# Tuning a nanobody against a Lunatimonas DUF4442 protein

The target was a DUF4442 domain-containing protein from Lunatimonas, and the sequence used may represent just one domain of it. Its binding site was mostly helical, mixing hydrophobic and basic side chains, with smaller contributions from strands and a loop.

Target sequence: MTTKSKLMNPIQEKFARNMMNPLKFRWFLLTKLPSVLFWGVKVNRLDQSYCELSLPYRWSTKNPFRSIYFAALSGTAELASGILCMLHLTGTGSFSMLVTGFEANFYKKATGTTRFICKDGDKLRAMLNTLKEPGQTATFIMEVVGLNAEGNSIGAFKLTWSFKKKG

Starting nanobody: QVQLQESGGGLVQAGGSLRLSCAASGTTSSILGMGWYRQAPGKERELVAGITTRGITLYADSVKSRFTISRDNAKNTVYLQMNSLKPEDTAVYYCAATGRDAFAPPYWGQGTQVTVSS

Predicted structure:
Amino acid sequence: MTTKSKLMNPIQEKFARNMMNPLKFRWFLLTKLPSVLFWGVKVNRLDQSYCELSLPYRWSTKNPFRSIYFAALSGTAELASGILCMLHLTGTGSFSMLVTGFEANFYKKATGTTRFICKDGDKLRAMLNTLKEPGQTATFIMEVVGLNAEGNSIGAFKLTWSFKKKG
Amino acid sequence: QVQLQESGGGLVQAGGSLRLSCAASGTTSSILGMGWYRQAPGKERELVAGITTRGITLYADSVKSRFTISRDNAKNTVYLQMNSLKPEDTAVYYCAATGRDAFAPPYWGQGTQVTVSS
């Protein structure tokens, strides 16, 4: 079977469109995550499997060594995985999510706009489908890669997310 | 448990002005920001302007300099002053409030019609 991946349900499609709409994403950040707005993070692509964010080098993200401050890199990586979680939970009505672990390895200085890619959406959906009853919990490790403009990895990140099925 | 009541819509000639009001009631302490959306026939609902509880504003490019969002903290009310109205501004305008729950949809008002005739 050579069929492309299934389309998202309508609620998830609307969520993805809203996050990829610059004005609506800025409104989300302004109300929910203002530090990230200050850093200038943008959503380049979001679907059921994949999330890509960009983080610019600018006054609000710089460190004293002409590169991006590690907290901005780390927070953007966390958000790339977190948006994918939110996509899969939207419209379900009954989950909580919380990051409970963070691991990063930094390989190169990030001296320009850096892309953060998480590809774990299908595996995440499969795991979430095992949580059927209120009170069930699970953790899931999501991997994010940070890439510079040349496509070289500047870092790799592992985000442990905890989920609880609620009432 | 937030209820939103819009008012101020109507028919106006191009170049004219309208002021929309949206009063919030209920558990208003949970609100992080309020905004105005609009939906023209056959189109998706679009964000027009937003204001946070700290007074930070955000506008769509299509309405910048013509529309002003403001809030009255004491009355839990936001206003949209719409000047230099164009036929393209014709839409149902909806007030929305964003709460603390990251997964909850915004609270919506019933909508008020704005019609701009040429």

All structures and binding effects described here came from a prediction model, not from laboratory measurements. Residues are numbered sequentially along each chain rather than by an antibody scheme.

At the start, the nanobody's Leu47, Thr52, Ile56 and Leu58 covered a patch formed by the target's Leu23, Lys24, Arg26, Trp27 and Leu30. Leu32 in CDR1 lay against target Thr31 and Lys32. In CDR3, Thr98 hydrogen-bonded to target Trp27, while Phe103 rested on target Met86, Leu89 and Met97.

A script chose the replacements, all in the nanobody. Each mutant was built from and compared with the best design up to that point, called the reference.

## The loops facing Leu30, Lys32 and Met97

When M34I/I56R was introduced into the starting design, predicted binding improved. Ile34 in CDR1 only grazed target Trp27, as methionine had. Arg56 in CDR2 kept isoleucine's contact with target Leu30, plausibly through the hydrocarbon part of its side chain. The nanobody's Thr98 lost its hydrogen bond to Trp27, so the contacts did not explain the gain. This mutant became the reference.

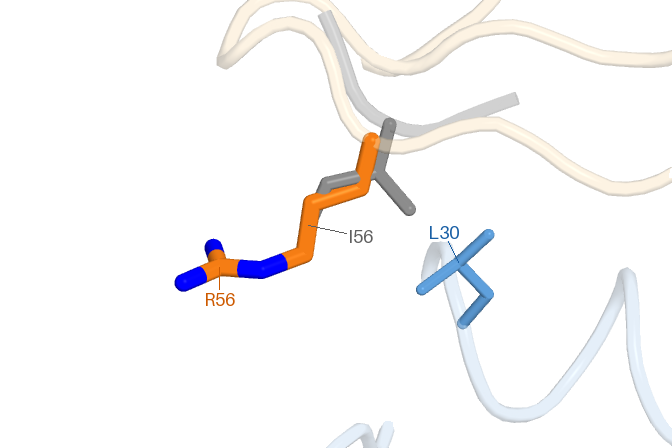
I56R beside target Leu30, with the old side chain in gray, the new one in orange and target residues in blue. Dashes in these pictures mark polar contacts in a single prediction; the text follows the consensus of the predictions, so the two can differ.

What L32Y/F103G did to modelled binding was reduce it sharply. Leu32 had rested against target Lys32, whereas tyrosine only brushed Thr31 and Lys32. In CDR3, glycine gave up phenylalanine's contacts with target Met86, Leu89 and Met97, leaving a faint touch on Thr90. Stripping the side chain from that hydrophobic patch was probably costly, though both positions lost packing.

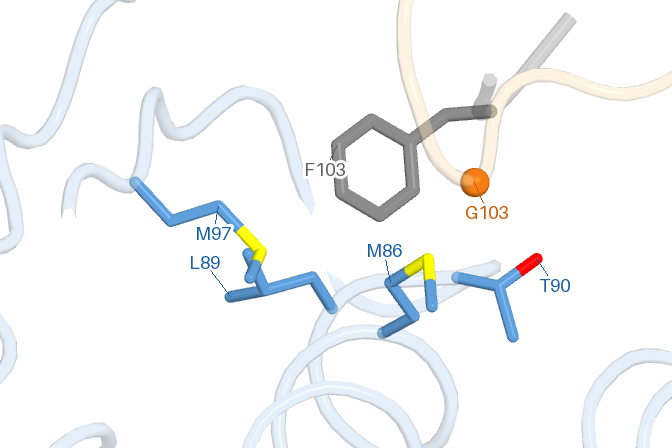
F103G with target Met86, Leu89, Thr90 and Met97.

G99T/D101N seemed not to matter for predicted binding. In CDR3, Thr99 kept glycine's hydrogen bond to target Lys32, a backbone interaction that needs no particular side chain. Asn101 was as marginal to Lys32 as aspartate had been, and the nanobody's Phe103 slipped off target Met86 without evident cost. The reference stayed as it was.

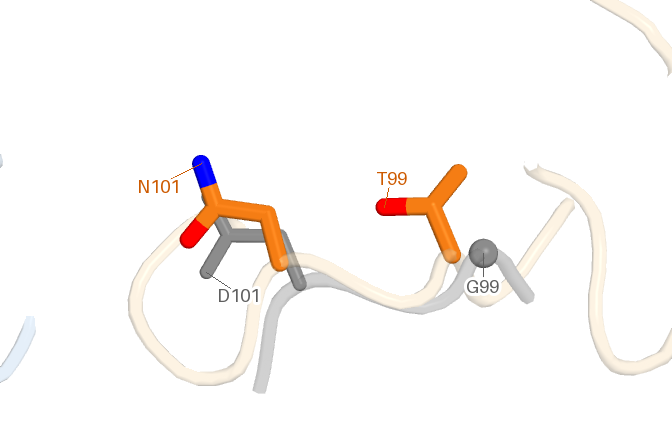
G99T/D101N, with no target residue close enough to be drawn.

## Around the target's Trp27

G33E/Y59E made a far worse binder in the prediction. Gly33 in CDR1 had lightly touched target Trp27, and Tyr59 in CDR2 had done the same with Leu23. The mutant could not be placed reliably, so its contacts were unknown. A side chain at position 33 may have crowded Trp27, but losing the tyrosine could also have mattered.

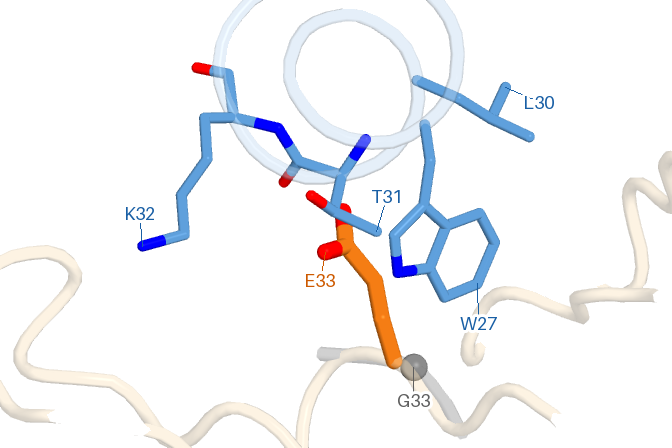
G33E laid onto the reference's pose, with target Trp27, Leu30, Thr31 and Lys32.

The G33S/T52Y mutant was expected to lose much of its affinity. Thr52 in CDR2 had sat against target Leu30, with Gly33 near Trp27, and again no dependable binding mode emerged. Both replacements added bulk beside the same stretch of helix, suggesting limited room there.

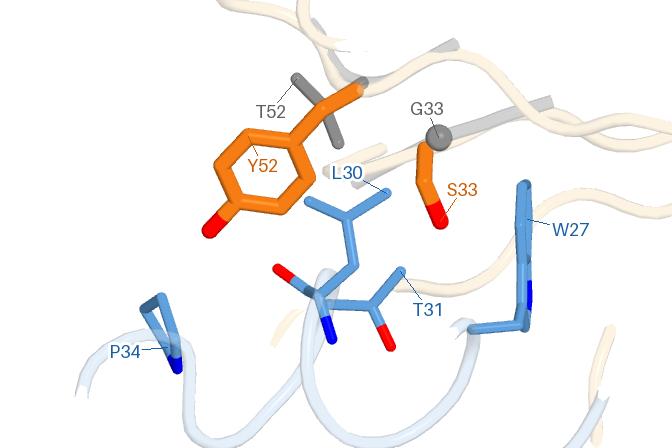
T52Y and G33S with target Trp27, Leu30, Thr31 and Pro34.

## CDR3 and the helix from Leu23 to Lys32

With S30I/G99V in the reference, computed binding improved. Position 30 in CDR1 made no consistent target contact as either serine or isoleucine, and Val99 preserved the backbone hydrogen bond to target Lys32. The visible change was next door, where the nanobody's Thr98 regained its bond to Trp27 and settled against Thr31. Valine may have steadied CDR3, although similarly branched threonine had brought no gain in G99T/D101N. Both replacements were carried forward in the new reference.

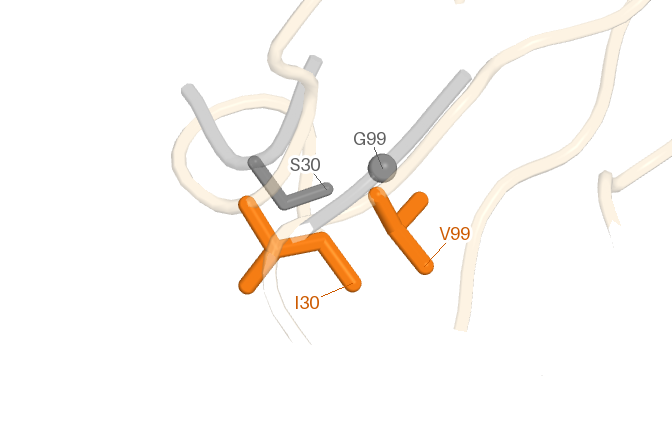
G99V and S30I, with no target residue near enough to be shown.

The predicted effect of L58V/V99E was a large drop in binding. Leu58 in CDR2 had spanned target Leu23, Arg26 and Leu30; the shorter valine kept Leu23 and met Trp27 but no longer reached the other two. Glu99 retained the backbone bond to Lys32 without adding a salt bridge, and Thr98 lost its bond to Trp27. Reduced reach at 58 or a charge at 99 could have been responsible.

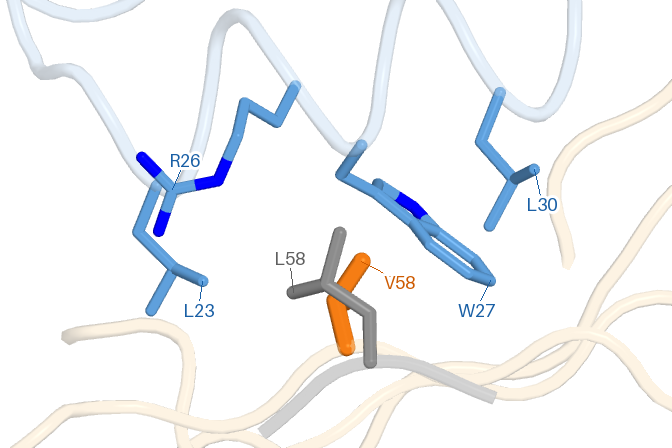
L58V with target Leu23, Arg26, Trp27 and Leu30.

L32Q/D101P appeared to make no difference to modelled binding. Gln32 exchanged leucine's packing against target Thr31 and Lys32 for a hydrogen bond to Lys32, while Pro101 lost aspartate's backbone bond to that lysine. The nanobody's Phe103 gained packing and a backbone hydrogen bond with target Thr90, and Pro105 met target Gly91. Meanwhile, framework Glu44 lost its salt bridge to target Arg17, and Thr98 left Thr31. These changes apparently balanced, and the mutant was not kept.

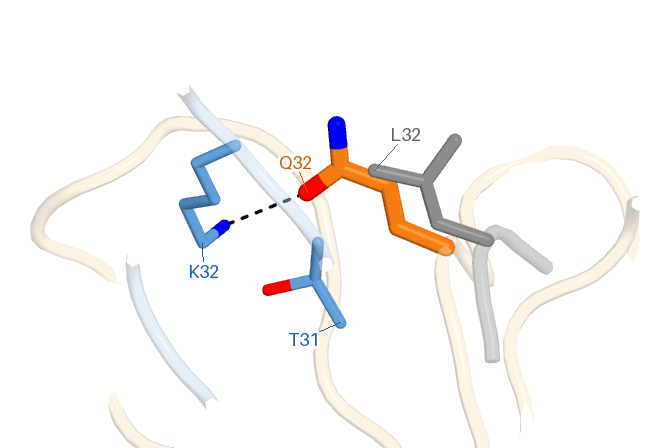
L32Q with target Thr31 and Lys32.

L32E/L58Y gave a much weaker predicted binder. One leucine had covered target Thr31 and Lys32, the other Leu23, Arg26 and Leu30, and without them the model found no convincing placement. Glutamate might look like a natural partner for lysine, but any such attraction did not rescue the pair. Tyrosine may also have been too large for the space at 58.

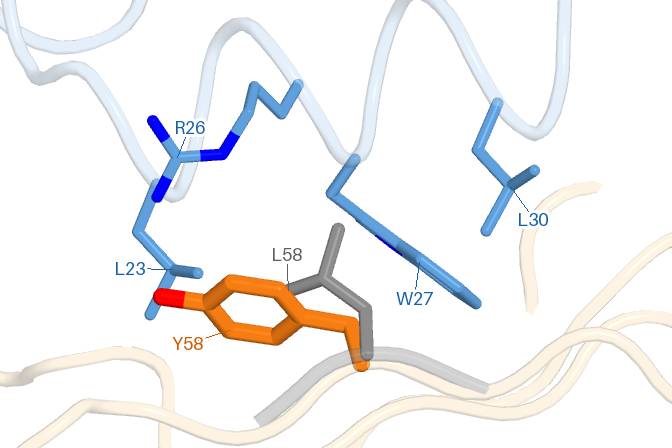
L58Y superimposed on the reference's pose, with target Leu23, Arg26, Trp27 and Leu30.

The G33S/R56Q mutant was computed to lose a great deal of affinity. Ser33 pressed against target Trp27 and hydrogen-bonded to Thr31, more than glycine had done, and Gln56 kept the contact with Leu30. However, the nanobody's Thr98 lost its bond to Trp27, and framework Leu47 left target Lys24. Even a small side chain at 33 may have nudged the surfaces out of register, although removing the charge at 56 was not ruled out.

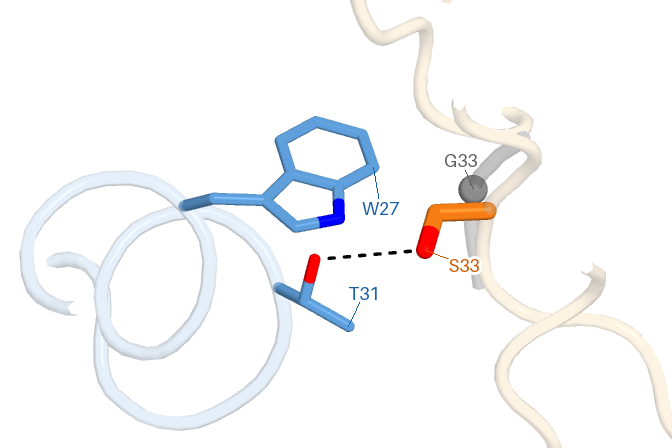
G33S with target Trp27 and Thr31.

When I51R/T98S was introduced, predicted binding held steady. Position 51 in CDR2 remained at the fringe of target Trp27. Ser98 stayed against Thr31 and hydrogen-bonded to it in place of Trp27, suggesting that a small hydroxyl side chain could use either partner. The reference was unchanged.

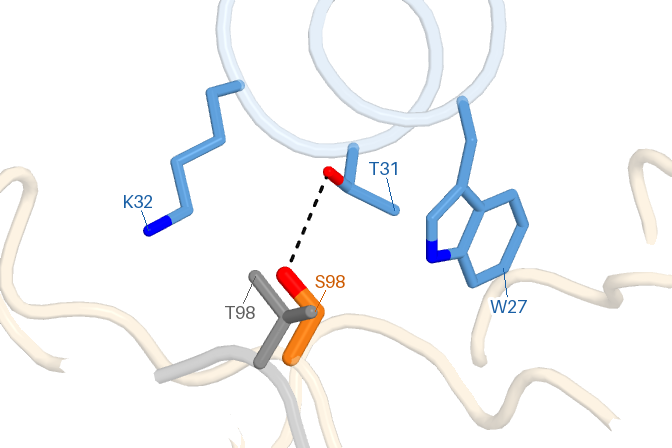
T98S with target Trp27, Thr31 and Lys32.

What I51R/R100Q did to computed binding was essentially nothing, and it too was set aside. Arg51 again only skimmed target Trp27, and Gln100 in CDR3 was as peripheral to Lys32 as arginine had been. Neither position seemed engaged enough for its charge to matter.

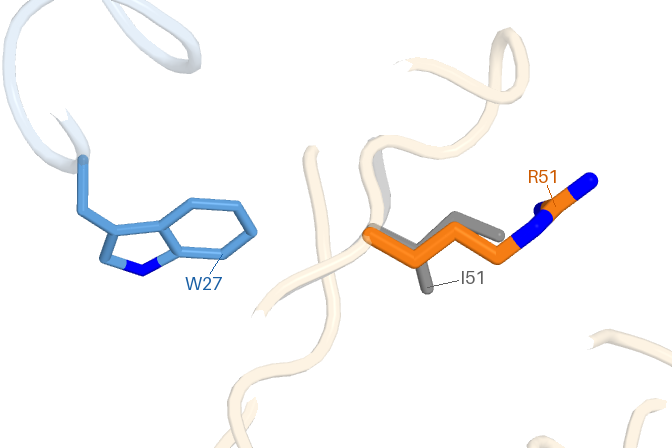
I51R beside target Trp27.

## The Leu89 and Met97 patch and the neighboring helix

G33E/F103T seemed to hurt predicted binding badly. In the reference, Phe103 lay on target Leu89 and Met97 and Gly33 near Trp27, but the mutant had no trustworthy pose. Threonine offered much less hydrophobic surface, while glutamate again filled the space left by glycine. Either could have been enough.

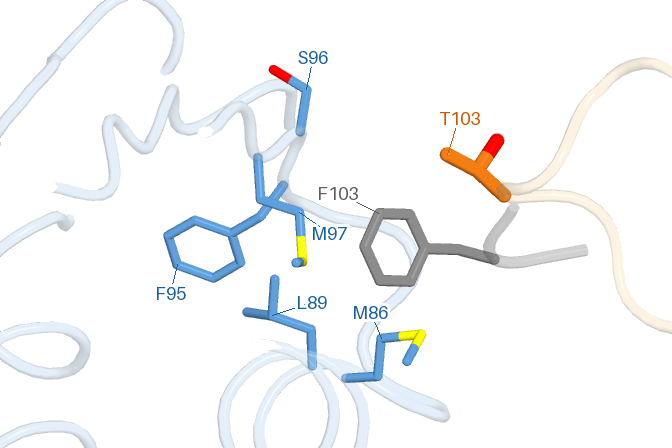
F103T laid onto the reference's pose, with target Met86, Leu89, Phe95, Ser96 and Met97.

I34M/F103Y was a far poorer binder in the model. Restoring Met34 left the slight contact with target Trp27 as it was. Tyr103 kept Leu89 and hydrogen-bonded to the backbone of target Phe95, but lost Met97. Satisfying the hydroxyl may have pulled the ring away from its hydrophobic seat, though the reversion at 34 could have shared the blame.

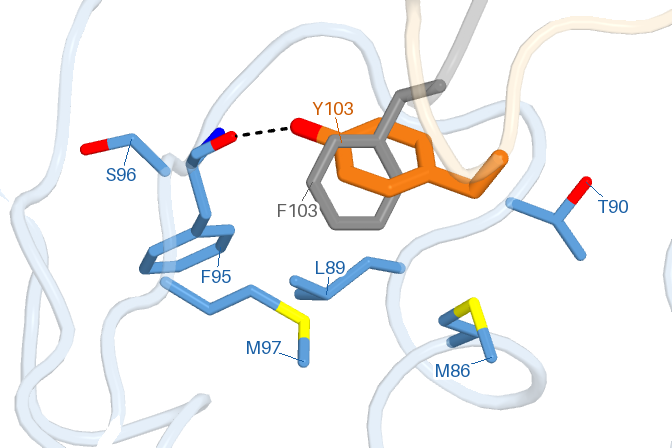
F103Y with target Met86, Leu89, Thr90, Phe95, Ser96 and Met97.

The L32G/G50Q mutant was predicted to lose affinity heavily. Leu32 had rested on target Thr31 and Lys32, and Gly50 in CDR2 had just reached Trp27. With no credible complex to inspect, lost packing at 32 and crowding at 50 both remained plausible causes.

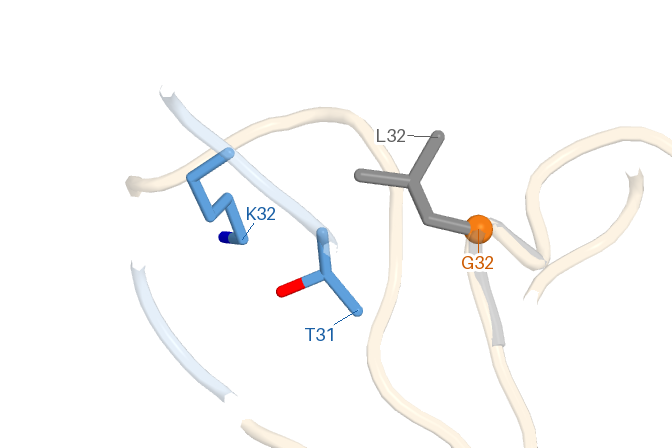
L32G superimposed on the reference's pose, with target Thr31 and Lys32.

When A102I/F103L entered the reference, modelled binding improved. Ala102 in CDR3 had hardly reached target Lys32, whereas isoleucine nestled against Phe28 and Met86. Leu103 kept Leu89 and Met97 and also engaged Met86. Together, the two aliphatic side chains seemed to cover this hydrophobic surface more fully, and no aromatic ring was needed. This mutant became the reference.

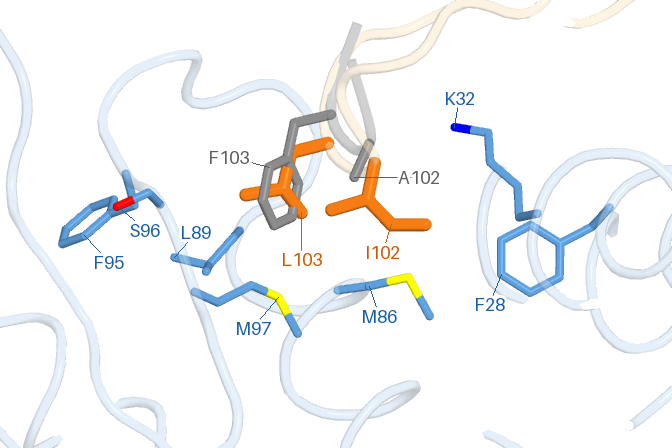
F103L and A102I with target Phe28, Lys32, Met86, Leu89, Phe95, Ser96 and Met97.

L58Y/T98L caused a steep fall in predicted binding. Leu58 had bridged target Leu23, Arg26 and Leu30, while Thr98 had hydrogen-bonded to Trp27 and leaned on Thr31. The mutant's placement was too uncertain to read. Both side chains had grown, and position 98 had lost the hydroxyl that serine preserved, so either may have spoiled the fit.

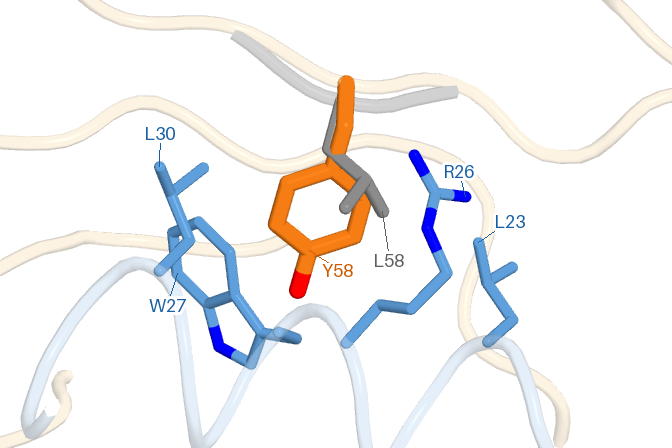
L58Y laid onto the reference's pose, with target Leu23, Arg26, Trp27 and Leu30.

## What the target wanted from a binder

The best design overall carried S30I/M34I/I56R/G99V/A102I/F103L. It was predicted to bind far better than the starting nanobody, with a confidently modelled interface.

Final nanobody: QVQLQESGGGLVQAGGSLRLSCAASGTTSIILGIGWYRQAPGKERELVAGITTRGRTLYADSVKSRFTISRDNAKNTVYLQMNSLKPEDTAVYYCAATVRDILAPPYWGQGTQVTVSS

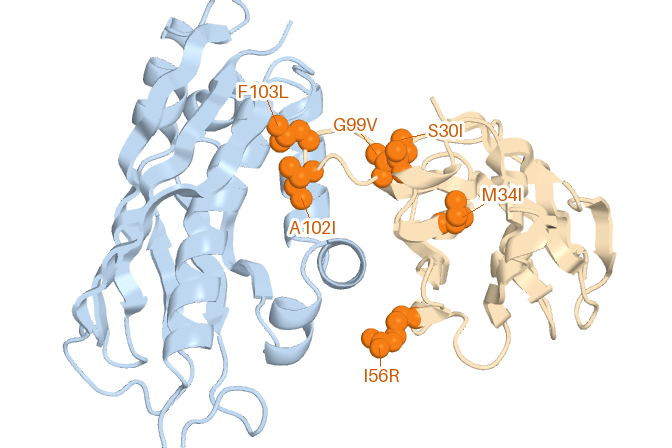
The whole final complex, with the target in pale blue, the nanobody in pale orange and side chains that differ from the start as orange spheres.

Because replacements came in pairs, preferences at single positions remained inferences. The predictions favored hydrophobic coverage of two areas. On the helix bearing target Leu23, Trp27 and Leu30, that meant keeping the nanobody's Leu47, Thr52 and Leu58, with a side chain such as Arg56 against Leu30. On target Phe28, Met86, Leu89 and Met97, it meant sizeable nonpolar residues at 102 and 103, with isoleucine and leucine the best pair tried.

Between those areas, the predictions favored a small hydroxyl side chain at 98 and either leucine or glutamine at 32, facing target Lys32. Backbone hydrogen bonds linked the nanobody's Val99 and Asp101 to that lysine, and Arg45 to target Lys24. Positions 51, 100 and 101 tolerated the replacements tried.

The changes to avoid were those found only in mutants with much weaker predicted binding: serine or glutamate in place of Gly33, added bulk at 50, 52 or 98, valine or tyrosine at 58, and glycine, threonine or tyrosine at 103. Tyrosine or glycine at 32 also fared poorly, as did every mutant that introduced glutamate, despite the site's lysines and arginines. Overall, the model appeared to favor a close fit around Trp27 and nonpolar packing over added negative charge.